User: A tyrosine on one strand of this target lies beside a helix carrying a pair of arginines. What is the protein, and what is set against it?

Advisor: It is small ribosomal subunit protein bS16 from Chitinophagaceae, facing a helical minibinder of 84 residues. All structures here are computed, and every statement about binding is a prediction from a modelled interface, not a measurement.

User: These are the sequences.

Target: MPVKIRLQRHGSKKRPFYFIVVADARSPRDGKFIQKLGTYNPLTVPATIQLDRQKALDWLHKGAQPTDTVRRILSYKGVLYLKHLLRGVKLGLFDEATAMEKFQKWHAEHEVQVKKRQETNARERRPRRGGAGAPPVRPRRGE

Starting binder: EEEEEIEELKEEIFEKILKALGIDDEESAEAINVWAFIEEIVEDMKEKGGDVFDSDEMRKSVKERLEEEDGDYEEFLEIFLEII

Each mutant changes the running best binder, initially this one. What happens with Phe14→Gln, Glu40→Trp and Gly71→Phe?

Advisor: Computed binding goes down sharply, leaving no reliable pose. Originally, Phe14 rests on target Arg72, Glu40 forms a salt bridge with target Arg9 and a hydrogen bond with target Tyr18, and Gly71 has no lasting contact. No single change can be blamed.

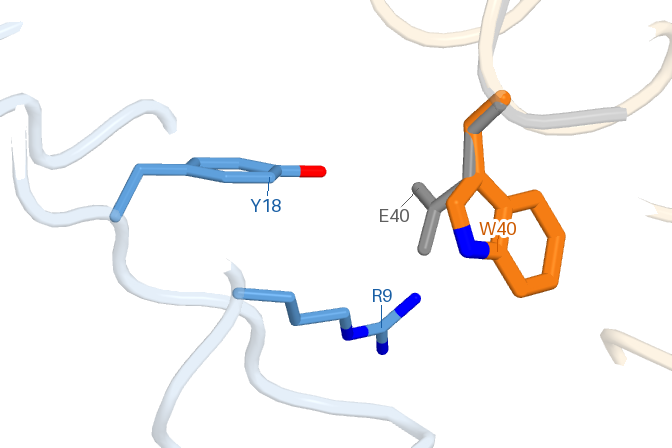
Glu40→Trp overlaid on the earlier pose, with the old side chain gray, the new one orange, and target Arg9 and Tyr18 blue. Dashes in these pictures mark polar contacts in a single prediction; the text counts only contacts that most of the models share.

User: What about Ile32→Phe?

Advisor: The modelled interaction gets much weaker, with no credible placement. Ile32, on the binder's second helix, nestles among target Tyr40, Arg72, Ile73 and Tyr76. A rigid aromatic ring is probably too large for that space.

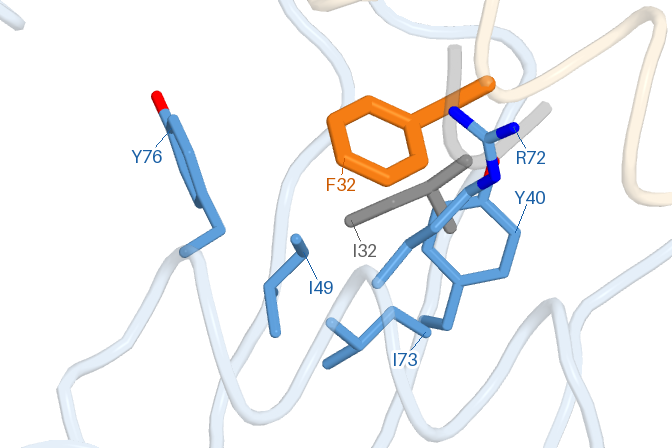
Ile32→Phe with target Tyr40, Ile49, Arg72, Ile73 and Tyr76.

User: And Glu30→Gln with Arg65→Trp?

Advisor: The pair is predicted to impair binding severely, and the pose becomes uncertain. Glu30 lies against target Arg117, while Arg65 sits near the like-charged target Arg9. Any relief of that repulsion may be outweighed by tryptophan's bulk or the lost acid.

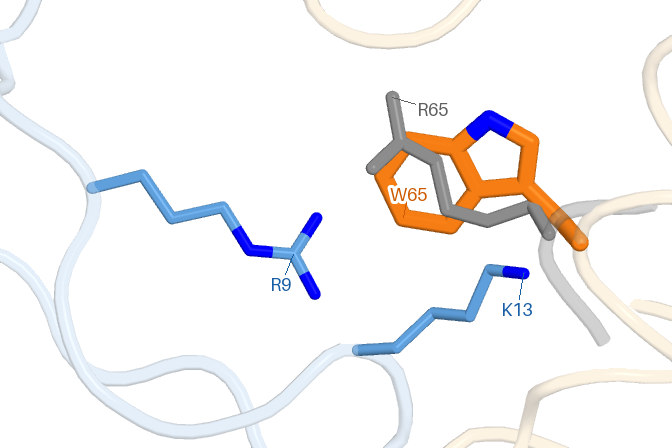
Arg65→Trp overlaid on the earlier pose, with target Arg9 and Lys13.

User: How do Asn33→Ala and Glu40→Gln fare?

Advisor: Computed binding falls steeply, without a dependable pose. Asn33 hydrogen-bonds to target Tyr40 and the backbone of target Pro42, which alanine's side chain cannot do. Gln40 also gives up the charge that pairs with target Arg9, so either change could matter.

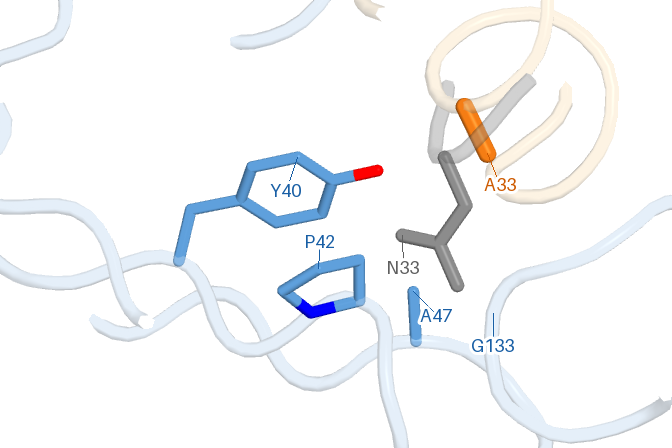
Asn33→Ala with target Tyr40, Pro42 and Ala47.

User: What of Ala29→Val plus Glu30→Lys?

Advisor: The modelled interaction is far weaker, and no convincing complex forms. Ala29 sits against target Tyr76, where valine may crowd, and lysine would bring positive charge toward target Arg117. Their effects cannot be separated.

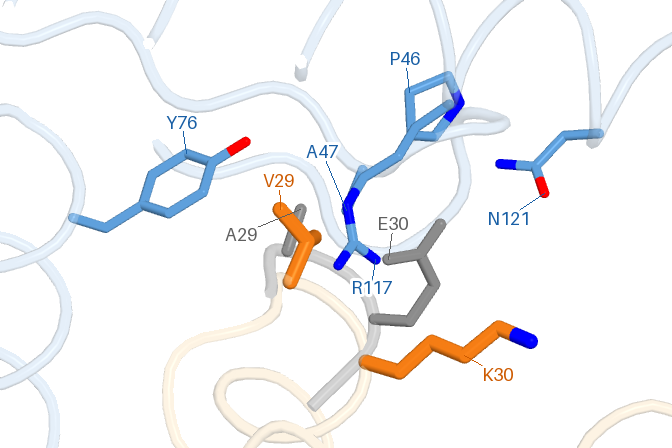
Ala29→Val and Glu30→Lys with target Tyr76 and Arg117.

User: What does Trp35→Ser do?

Advisor: It is predicted to improve binding greatly, and this mutant becomes the running best. Trp35 leans on target Asp68, Thr69 and Arg72. In a shifted pose, Ser35 sits against Thr69 and hydrogen-bonds to it, with a backbone bond as well. A small polar residue apparently lets the helix settle better here.

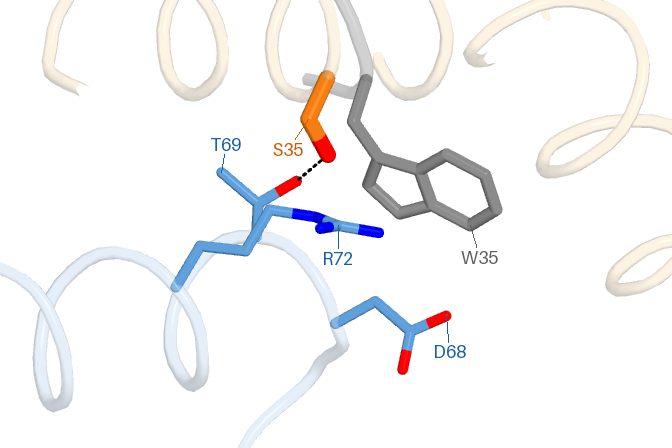
Trp35→Ser with target Asp68, Thr69 and Arg72.

User: Next, Asp24→Asn, Glu68→Gly and Glu69→Gln?

Advisor: Computed binding goes up, and all three carry forward. Position 24 has no stable contact either way. Gly68 gives up a salt bridge to target Lys13, while position 69 goes from grazing target Lys14 to resting on target Pro16. As the pose moves, binder Asp70 gains a backbone hydrogen bond with target Lys14 and a salt bridge with target Arg15, and binder Glu39 bonds to the backbone of target Thr69. The credit belongs to the group.

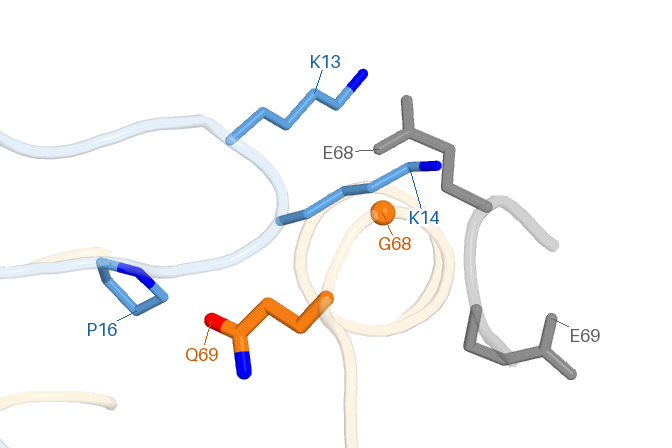
Glu69→Gln and Glu68→Gly, overlaid in one pose, with target Lys13, Lys14 and Pro16.

User: And Ala36→Pro, Arg65→Glu and Glu75→Arg?

Advisor: The modelled interaction weakens drastically, with no trustworthy pose. Ala36 touches target Tyr40, and proline may distort its helix. That could mask any benefit from reversing the charge of Arg65 near target Arg9 and Arg29. Glu75 has no regular partner on the target.

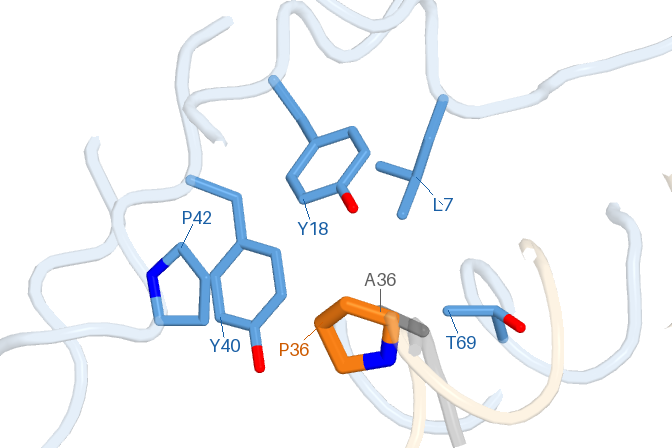
Ala36→Pro with target Tyr18, Tyr40, Pro42 and Thr69.

User: How about Ala29→Gln, Glu64→Tyr and Glu75→Ala?

Advisor: Together they are predicted to impair binding heavily. Gln29 keeps target Tyr76, reaches target Pro46 and hydrogen-bonds to the backbone of target Ala47. Tyr64 lies against target Lys13, which Glu64 only brushes, and position 75 stays clear. But the binder shifts, and its Ala36, Gln69 and Asp70 lose their respective contacts with target Tyr40, Pro16 and the Lys14 backbone.

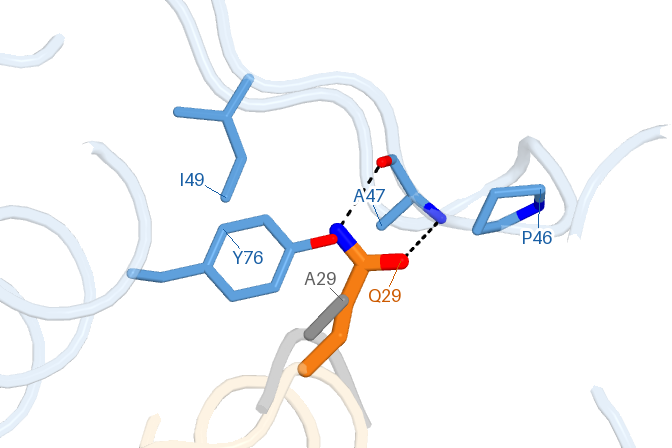
Ala29→Gln with target Pro46, Ala47, Ile49 and Tyr76.

User: And Ala29→Leu alone?

Advisor: Computed binding goes down. Leucine adds target Pro46 and Ile49 to the Tyr76 contact, but the pose moves. Every larger residue tried here appears in a mutant with weaker predicted binding, suggesting little spare room, though only leucine is tested alone.

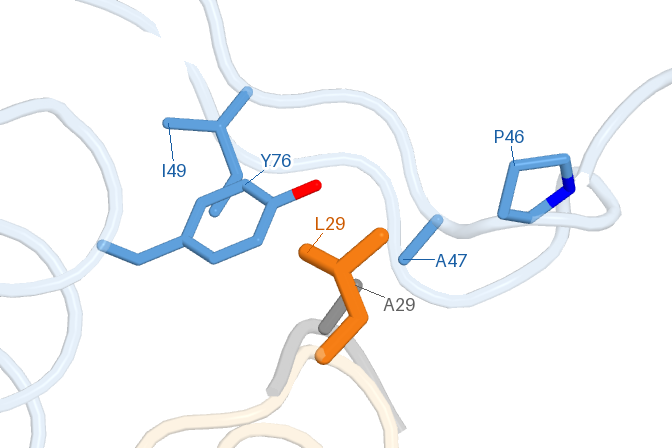
Ala29→Leu with target Pro46, Ala47, Ile49 and Tyr76.

User: What comes of Glu40→Asn with Gly68→Glu?

Advisor: The modelled interaction gets stronger, giving a new running best. Position 40 trades salt bridges with target Arg9 and Arg29 for hydrogen bonds to target Tyr18 and Arg29, while lying against Arg9 and Tyr18. The restored Glu68 rests on target Lys13, which glycine hardly reaches. The pose shifts, and binder Glu39 loses its bond to the target Thr69 backbone. Either change may supply the gain.

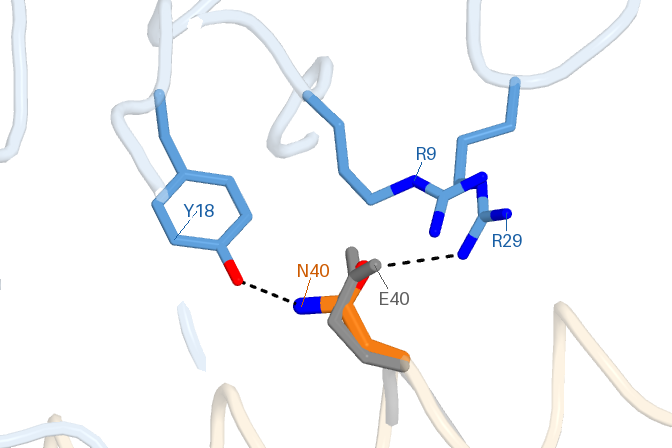
Glu40→Asn with target Arg9, Tyr18 and Arg29.

User: What about Glu68→Val?

Advisor: Computed binding drops a long way. Valine still touches target Lys13, but binder Gln69 and Asp70 slip off target Pro16 and Lys14. A branched side chain at this end of the third helix may displace the loop that follows.

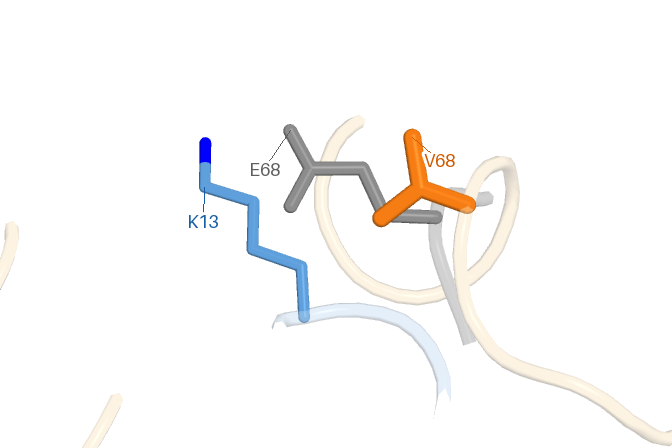
Glu68→Val with target Lys13.

User: And Phe76→Ser?

Advisor: This is predicted to impair binding greatly. Neither residue, on the fourth helix, holds a contact with the target, yet binder Gln69 leaves target Pro16 and binder Asp70 leaves target Lys14. Phenylalanine may support the fold that positions that loop.

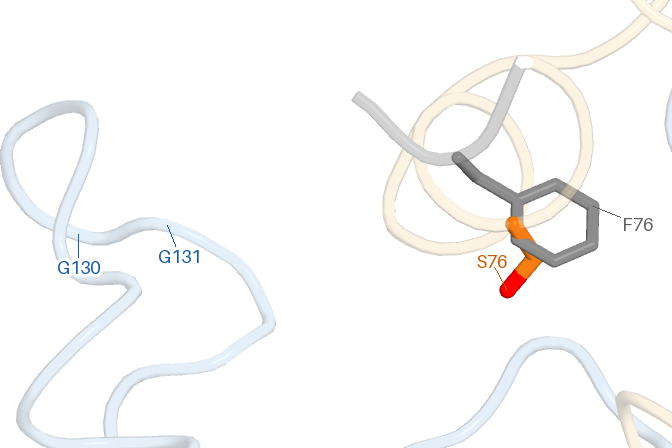
Phe76→Ser with target Gly130 and Gly131.

User: What does Asp72→Leu do?

Advisor: The modelled interaction becomes much weaker. This loop position has no persistent target contact before or after. The pose shifts, and binder Asp70 exchanges its backbone hydrogen bond with target Lys14 for a salt bridge, hinting that loop geometry matters more than an added charge pair.

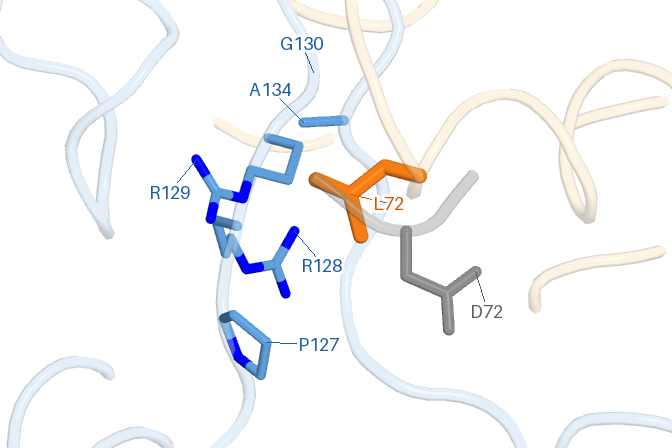
Asp72→Leu with target Pro127, Arg128 and Arg129.

User: How does Glu47→Gln fare?

Advisor: Computed binding stays about level, so the change is not kept. Glu47 pairs with target Arg29 but also lies near target Asp30, whereas glutamine only skims Arg29 in a shifted pose. The lost attraction and lost repulsion may cancel.

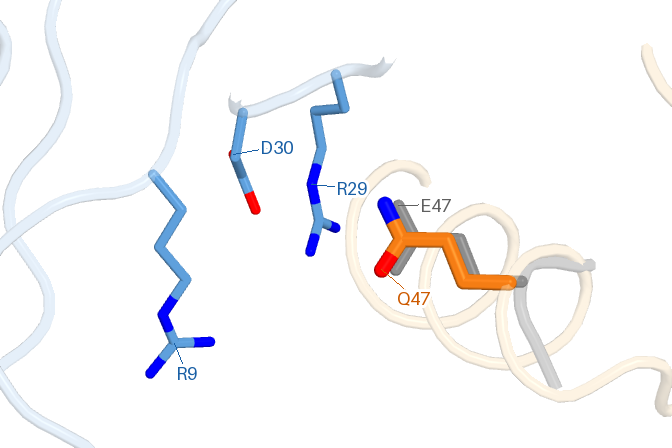
Glu47→Gln with target Arg9, Arg29 and Asp30.

User: And Asn40→Gln?

Advisor: The modelled interaction is essentially unchanged, and Asn40 stays. Glutamine still touches target Tyr18 and hydrogen-bonds to target Arg29, but loses the Tyr18 hydrogen bond and target Arg9 contact, while binder Arg65 moves near Arg29. Either amide seems acceptable, which casts suspicion on Asn33→Ala in the earlier pair, although that background differs.

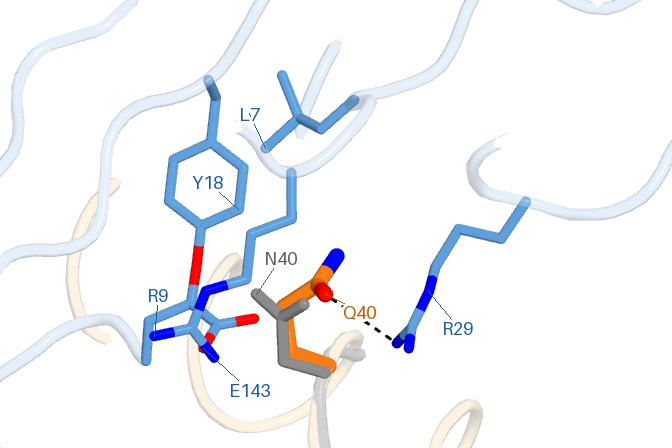
Asn40→Gln with target Arg9, Tyr18 and Arg29.

User: What about Glu27→Tyr with Glu68→Val?

Advisor: Computed binding goes down. Tyr27 keeps the contacts with target Arg72 and Ser75, but loses the Ser75 hydrogen bond and replaces a salt bridge to target Arg71 with a hydrogen bond. Binder Glu26 gains a salt bridge to target Arg72, and Val68 still touches target Lys13. The drop is smaller than with Val68 alone, so tyrosine may partly compensate.

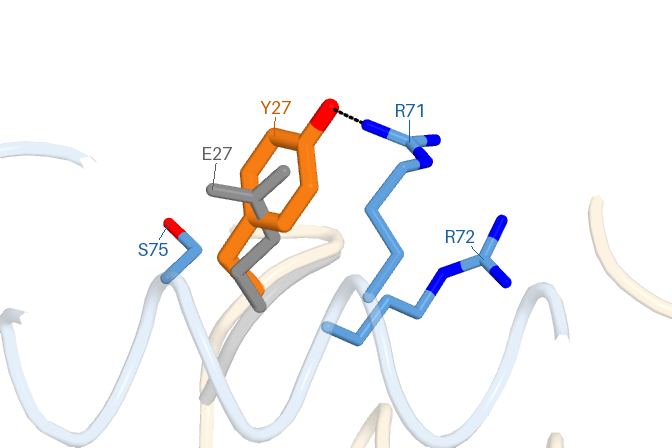
Glu27→Tyr with target Arg71, Arg72 and Ser75.

User: Which design is best overall?

Advisor: The one carrying Asp24→Asn, Trp35→Ser, Glu40→Asn and Glu69→Gln, with position 68 back to glutamate. Its modelled interface is confident, and its predicted binding is far stronger than the starting binder's.

Final binder: EEEEEIEELKEEIFEKILKALGINDEESAEAINVSAFIENIVEDMKEKGGDVFDSDEMRKSVKERLEEQDGDYEEFLEIFLEII

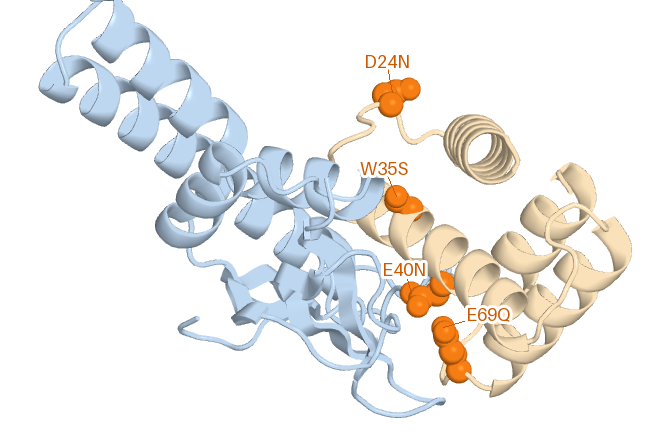
The whole final complex, with the target pale blue, the binder pale orange and side chains that differ from the start as orange spheres.

User: So what does this target want from a binder?

Advisor: The predictions favor a closely fitting second helix. It has Ile32 among target Tyr40, Arg72, Ile73 and Tyr76, a small Ala29 against target Tyr76, and a small polar Ser35 at target Thr69. Asn33 and Ala36 meet target Tyr40, though neither is tested alone. Either amide at binder position 40 suits target Tyr18 and Arg29.

Around this core, binder Glu11, Glu27, Glu30 and Asp44 pair with target arginines, although the charge on binder Glu47 appears dispensable. Binder Glu68, Gln69 and Asp70 meet target Lys13, Pro16 and Lys14, and seem to depend on binder Asp72 and Phe76 for support.

The predictions argue against extra bulk at binder positions 29 and 32, tryptophan at 35, valine at 68, and changes that unseat the loop carrying Gln69 and Asp70.